Reshaping a nanobody against a Xylophilus ampelinus copper chaperone

The surface the nanobody comes to cover is a patch of helices and neighbouring loops on a copper chaperone from Xylophilus ampelinus, of which the sequence here may be just one domain. Every structure and outcome below is computed, with no affinity measurements behind any of them.

Target: MSARAARAGGPVSPFFREVSMRQKFEVSGMSCAHCSQAVQDAVQAIDPQAQVTVDLPTGQVDVLSEHPRESLRLAIENAGYRAA

Starting nanobody (VHH): QVQLQESGGGLVQAGGSLRLSCAKSGRGAFVYFTGWFRQAPGKEREFVAAIDVIEGTTNYADSVKGRFTILRDKGMNTAYLQMNSLEPEDTAVYYCAATKEREFREENIDFWGQGTQVTVSS

Numbering runs sequentially along each chain, without an antibody scheme. Swaps are always in the binder, and each round is made on the current lead and compared with it. The first lead is the starting nanobody, which the model cannot place reliably on the target.

Round 1. V31Q puts a polar amide in place of a small branched side chain in CDR1, where Val31 has no established contacts. The variant is predicted to bind worse, and the swap is dropped. Its position on the target is still uncertain, so there are no contacts to explain the decline.

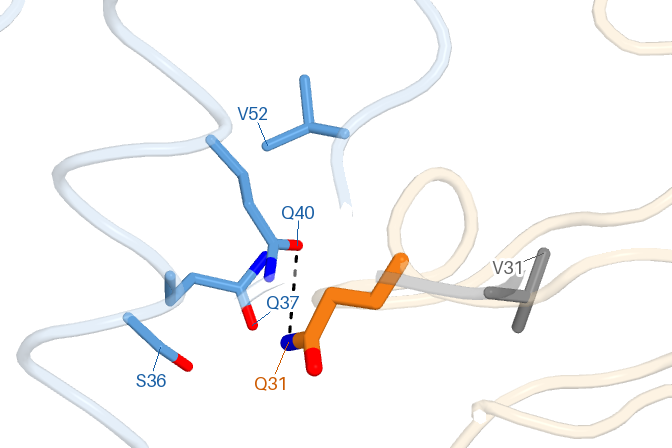
V31Q near target Ser36, Gln37 and Gln40, with the old binder laid onto the new pose; in close-ups the old side chain is gray, the new one orange and the target's residues blue. The close-ups each come from a single predicted structure, whose polar contacts are dashed; some don't hold up in repeat predictions, and the text doesn't count them.

Round 2. F30L trades a CDR1 aromatic ring, also without a known partner, for a smaller aliphatic group. This underperforms in silico, so Phe30 stays. The nanobody remains unplaced, and any preference for the ring over leucine has no structural explanation at this stage.

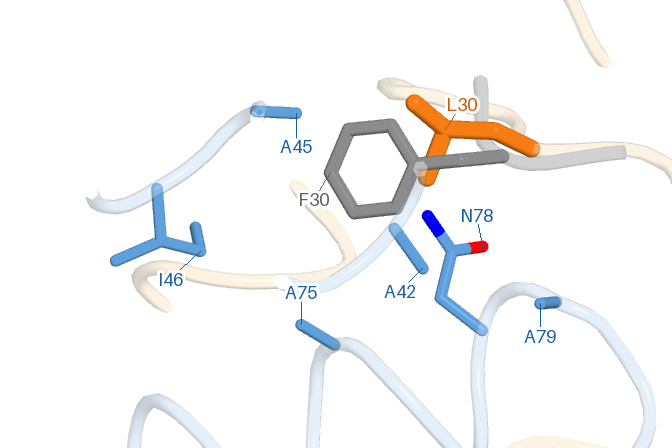
F30L with target Ala42, Ala45, Ile46, Ala75, Asn78 and Ala79.

Round 3. G28Y+F30W adds aromatic bulk at two CDR1 positions, Gly28 and Phe30, neither with defined contacts. By the model, the result is less likely to bind, and both swaps are discarded. No dependable binding mode appears, and the cost cannot be divided between the two.

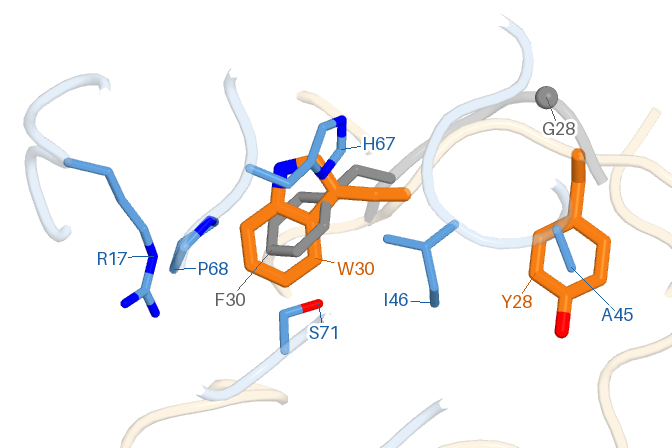
G28Y+F30W near target Ala45, Ile46, His67 and Ser71, with the old binder laid onto the new pose.

Round 4. Y32R+I54E introduces a positive charge in CDR1 and a negative one in CDR2, replacing Tyr32 and Ile54, whose partners are unknown. The pair is predicted to bind more weakly and is set aside. Giving up hydrophobic surface may be the reason, but the placement is too uncertain to tell.

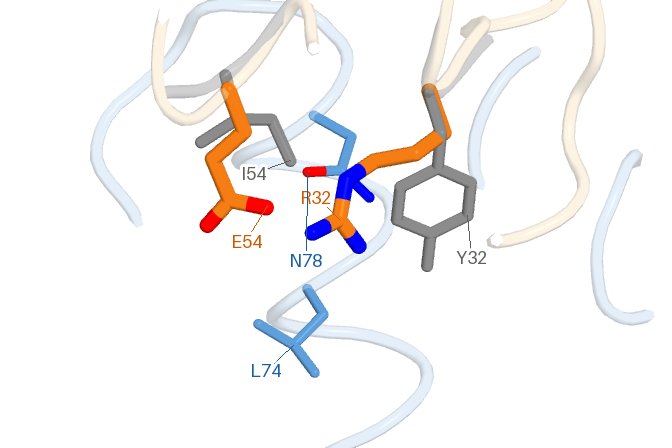
Y32R+I54E near target Leu74 and Asn78, with the old binder laid onto the new pose.

Round 5. R27K+F33Y makes two conservative changes in CDR1, keeping the charge of Arg27 and adding a hydroxyl to Phe33. Neither old residue has an assignable contact. The modelled interface improves, and this becomes the current lead. The nanobody now has a defined position, with Lys27 hydrogen-bonding to the backbone of target Gly29 and lying against target Gly29, Gly80 and Tyr81. Lysine's slim chain and terminal amine plausibly suit these loops, where glycines leave the backbone accessible. Tyr33 makes no consistent contact, but it could help shape CDR1, so the credit belongs to the pair.

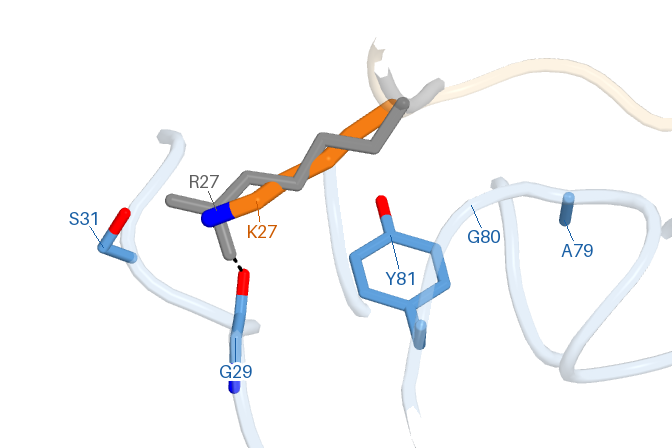
R27K with target Gly29, Ser31, Ala79, Gly80 and Tyr81.

Round 6. I54M exchanges a branched CDR2 side chain for a longer, flexible one. In the lead, Ile54 rests against target Ile46. The variant is predicted to bind much more tightly and takes over as the current lead. The nanobody shifts on the target, and Met54 keeps the contact with target Ile46 while also reaching target Leu74 and Ala75. The likely reason is that an unbranched, nonpolar chain can extend across this hydrophobic helical patch and adapt to its shape, though the repositioning may contribute too.

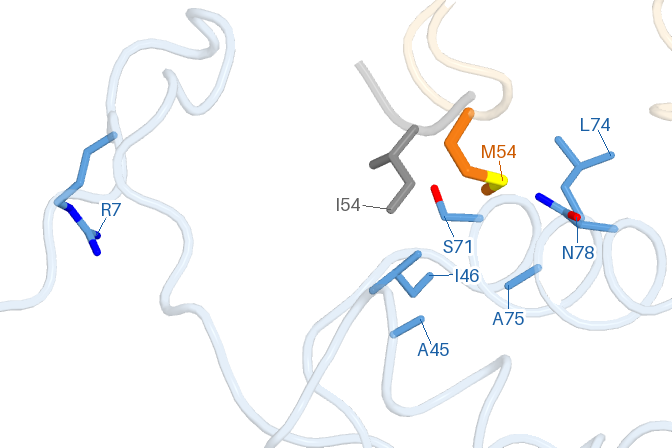
I54M with target Ile46, Leu74, Ala75 and Asn78.

Round 7. F30N replaces the CDR1 ring with a small polar amide. In the current lead, Phe30 nestles among target Ala42, Ala45, Ile46, Ala75 and Asn78. The modelled interface deteriorates sharply, and Phe30 is retained. With Asn30 the model no longer settles on a placement. Short alanine side chains leave room for a broad hydrophobic group, and asparagine probably fills too little of that space while bringing polar atoms that are costly to bury.

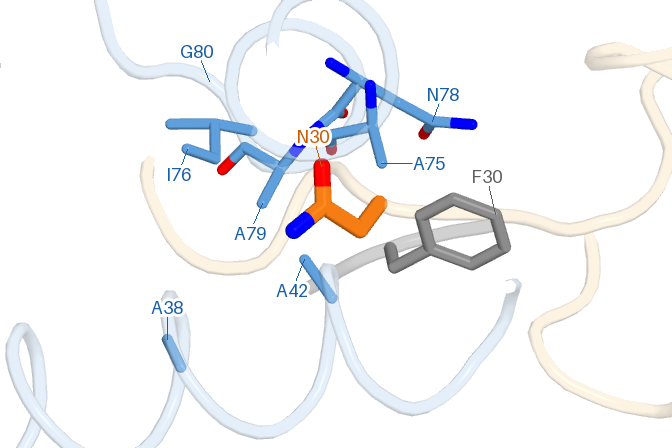
F30N laid onto the earlier design's pose, with target Ala42, Ala75, Asn78 and Ala79.

Round 8. M54V shortens the CDR2 residue that spans target Ile46, Leu74 and Ala75, while keeping it nonpolar. Predicted binding is far worse, so methionine stays. Val54 still meets target Ile46 but loses target Leu74 and Ala75, much like the original isoleucine. Hydrophobicity alone seems insufficient here, since both branched residues fall short of the second helix.

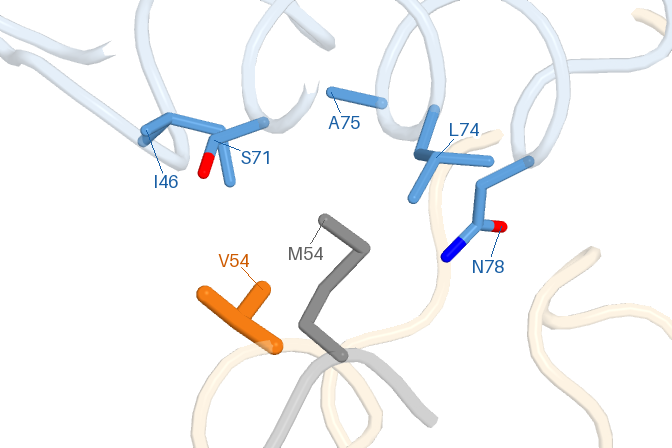
M54V with target Ile46, Leu74, Ala75 and Asn78.

Round 9. G28A adds a methyl group to CDR1 at Gly28, whose backbone hydrogen-bonds to the backbone of target Ala79. It underperforms badly in silico and is not kept. Ala28 now leans on target Tyr81, and the backbone bond to target Ala79 passes to binder Ala29. Binder Tyr32 gains a hydrogen bond to the backbone of target Ala45, but binder Lys27 loses both its bond to target Gly29 and its contact with target Tyr81. Even a methyl appears to force the loop into a different arrangement, whose new contacts do not make up for the lost ones.

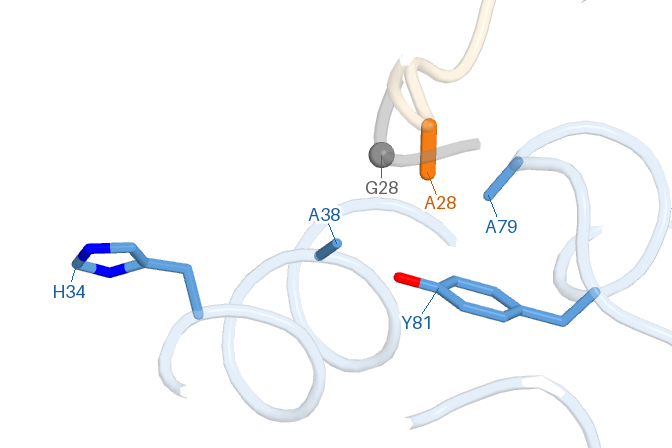
G28A with target His34, Ala38, Ala79 and Tyr81.

Round 10. G26D+R102K alters two residues at the rim. Gly26 in CDR1 only grazes target Ala79 and Gly80, and Arg102 in CDR3 just brushes target Ala45. The model rates this variant much less likely to bind, and the lead is unchanged. The defined placement disappears, which such light contacts do not readily explain. Aspartate might restrict a loop conformation that glycine allows, but neither swap is tested alone.

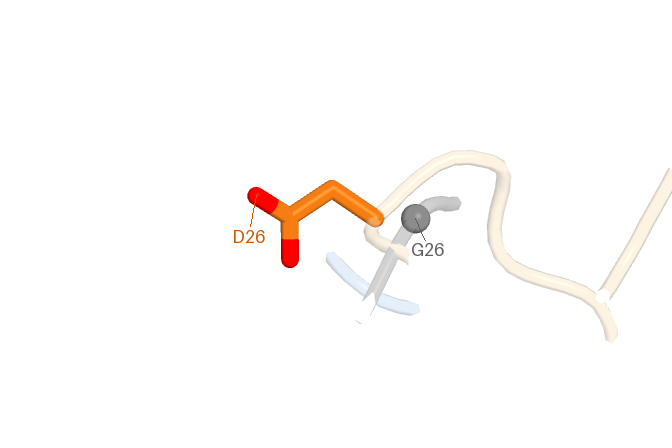
G26D, with no target residue close enough to be drawn.

Round 11. F30L+R102G shrinks the ring seated among target Ala42, Ala45, Ile46, Ala75 and Asn78, and removes the CDR3 side chain that skims target Ala45. Binding is predicted to be much weaker, and neither swap goes forward. The model loses track of where the nanobody sits. Leucine also fared worse by itself in round 2, so underfilling the hydrophobic site is a reasonable suspect, although glycine may loosen CDR3 as well.

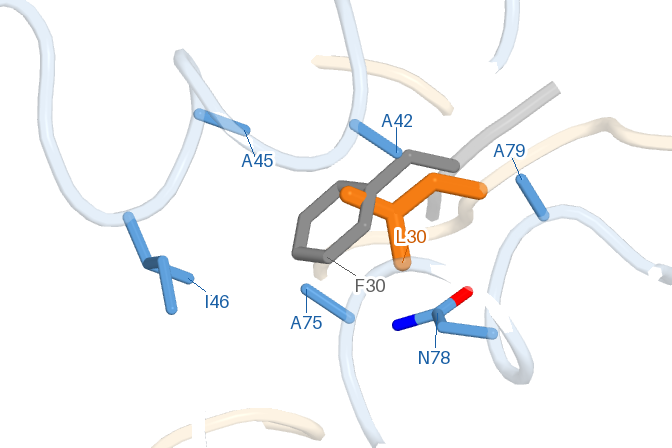
F30L laid onto the earlier design's pose, with target Ala42, Ala45, Ile46, Ala75 and Asn78.

Round 12. G28N+F30Y gives a side chain to the glycine bonded to target Ala79 and a hydroxyl to the ring lying against target Ala42, Ile46 and their neighbours. The modelled interface deteriorates greatly, so the lead stands. No reliable complex is found. Asparagine could disturb the close backbone approach, and the hydroxyl could end up buried without a partner. Because they arrive together, this does not show that tyrosine alone is harmful.

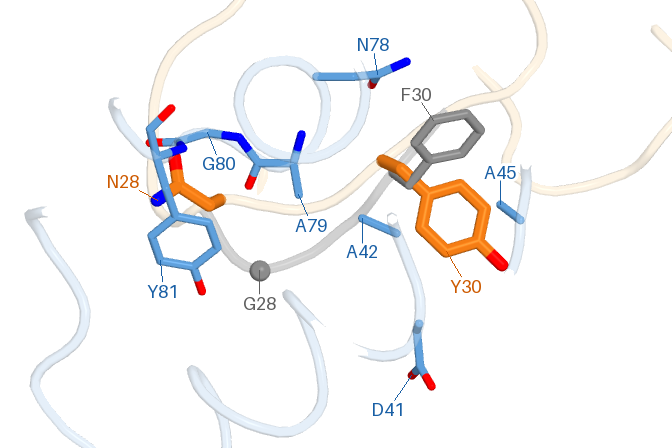
G28N+F30Y laid onto the earlier design's pose, with target Ala42, Ala45, Asn78, Ala79 and Tyr81.

Round 13. Y32L+M54A trims Tyr32 in CDR1, which lies against target Ala45, and Met54 in CDR2, which covers target Ile46, Leu74 and Ala75. The outcome is far worse predicted binding, and both old residues remain. The variant has no settled position on the target. Alanine has even less reach than the valine of round 8, which could be enough to account for the loss, leaving the effect of Leu32 unresolved.

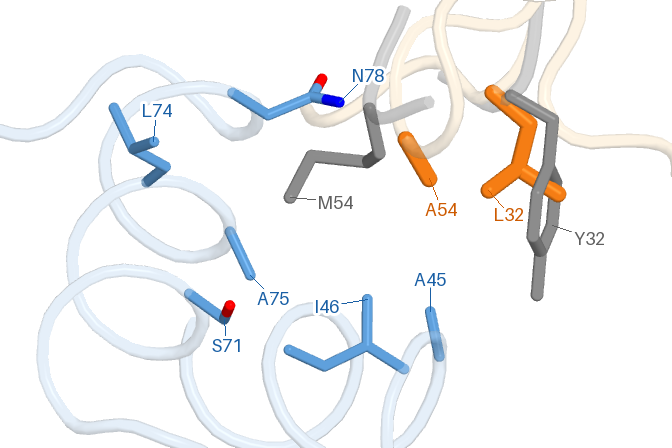
Y32L+M54A laid onto the earlier design's pose, with target Ala45, Ile46, Leu74 and Ala75.

Round 14. G28N+Y32E changes the glycine that pairs with the backbone of target Ala79 and puts an acid in place of the ring on target Ala45. This combination underperforms by a wide margin in silico and is dropped. Its placement is unreliable. Losing Gly28 is already costly alone, and a carboxylate is probably a poor partner for an alanine methyl, so either swap could be responsible.

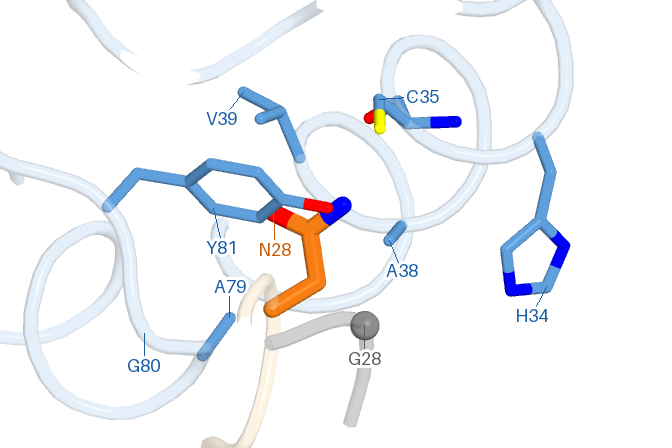
G28N laid onto the earlier design's pose, with target His34, Ala38, Ala79 and Tyr81.

Round 15. F30I+R102N puts a branched aliphatic group where Phe30 meets target Ala42, Ala45, Ile46, Ala75 and Asn78, and a neutral amide where Arg102 lightly meets target Ala45. The nanobody becomes much less likely to bind, by the model, and the lead holds. Again no clear binding mode survives. Isoleucine may lack the ring's breadth, but a contribution from Asn102 cannot be excluded.

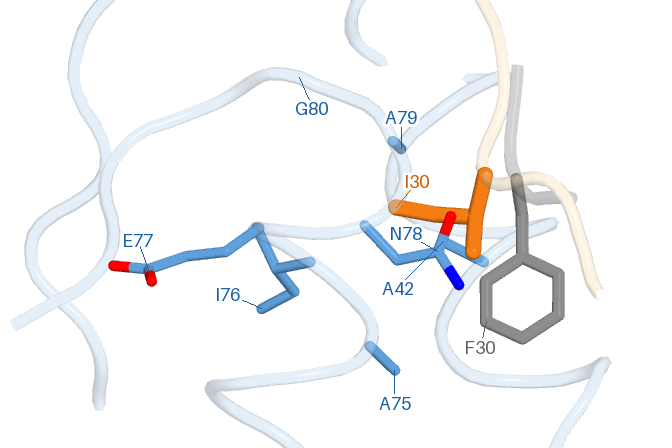
F30I laid onto the earlier design's pose, with target Ala42, Ala75, Asn78 and Ala79.

Round 16. G28E installs a long acidic side chain at the glycine whose backbone bonds to target Ala79. It is predicted to bind far more weakly, and Gly28 stays. The model cannot position this variant with any certainty. Since neutral alanine also does poorly here, a need for glycine's small size or backbone freedom is a better explanation than charge alone.

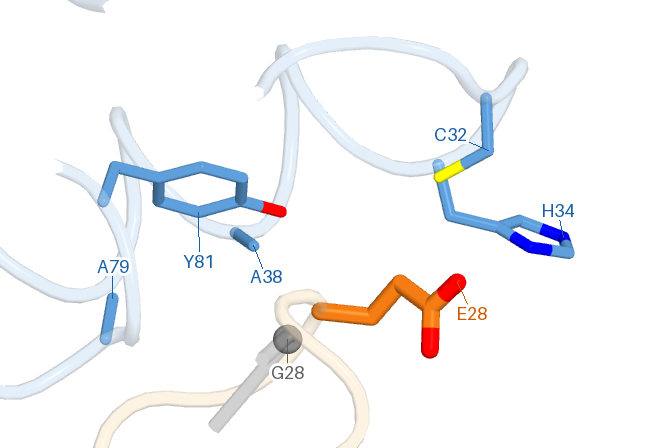
G28E with target Cys32, His34, Ala38, Ala79 and Tyr81.

Round 17. V53I+T57S adds a carbon at one CDR2 position and removes one at another. Val53 makes only glancing contact with target Asn78, and Thr57 has no persistent partner. The pair outperforms the current lead in silico and is carried forward. Ile53 still only grazes target Asn78, and Ser57 makes no lasting contact, so the contacts do not explain the gain. The swaps might help support the loop around Met54, but neither can be credited separately.

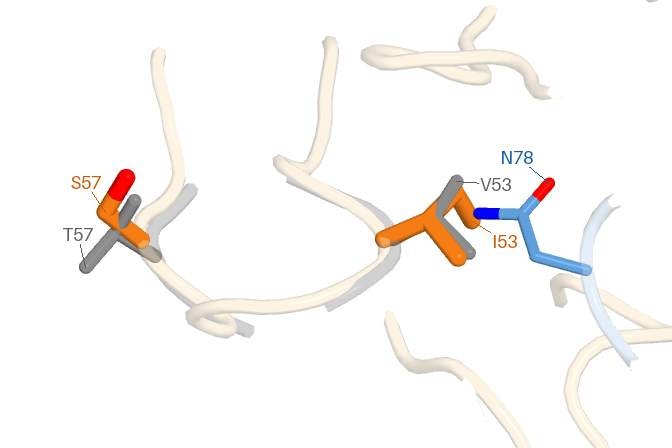
V53I+T57S with target Asn78.

The best design overall is the one from round 17, carrying R27K+F33Y+V53I+I54M+T57S. It is predicted to bind far better than the starting nanobody, and the model is confident about its interface.

Final nanobody: QVQLQESGGGLVQAGGSLRLSCAKSGKGAFVYYTGWFRQAPGKEREFVAAIDIMEGSTNYADSVKGRFTILRDKGMNTAYLQMNSLEPEDTAVYYCAATKEREFREENIDFWGQGTQVTVSS

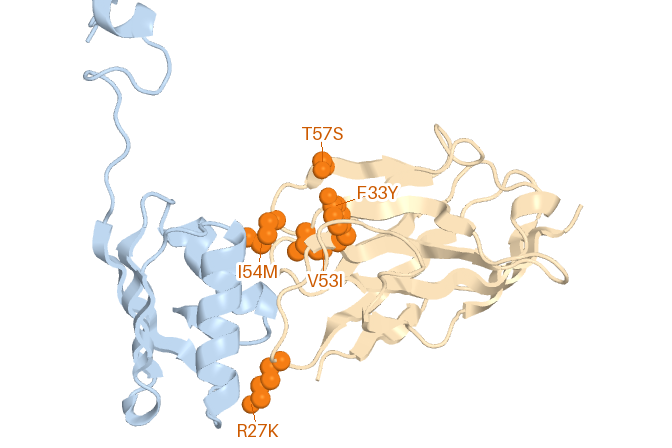
The whole final complex, with the target pale blue, the binder pale orange and the side chains that differ from the start as orange spheres.

For this target, the predictions favor a hydrophobic core supplied by CDR1 and CDR2. Binder position 30 does best with phenylalanine, whose flat ring fits among target Ala42, Ala45, Ile46, Ala75 and Asn78. Position 54 does best with a long, unbranched nonpolar chain, and in the final design Met54 reaches target Ile46, Leu74, Ala75 and Asn78. Binder Tyr32 on target Ala45 and framework Met76 on target Leu74 extend this cover, though Tyr32 is never changed alone and Met76 is untested.

Around that core, the modelled hydrogen bonds mostly involve backbone. Binder Gly28 pairs with target Ala79, and Lys27 bonds to the backbone of target Gly29 while lying along target Gly80 and Tyr81. Target Asn78 is engaged by the backbone of binder Val31, and its own backbone by framework Lys24. The predictions favor keeping glycine at 28 and the lysine that arrived at 27 alongside Tyr33. They argue against any of the side chains tried at 28, a smaller or polar residue at 30, and a short or branched one at 54. Gly26 and Arg102 also deserve caution, since every variant that changes them fares much worse, although always in company with another swap.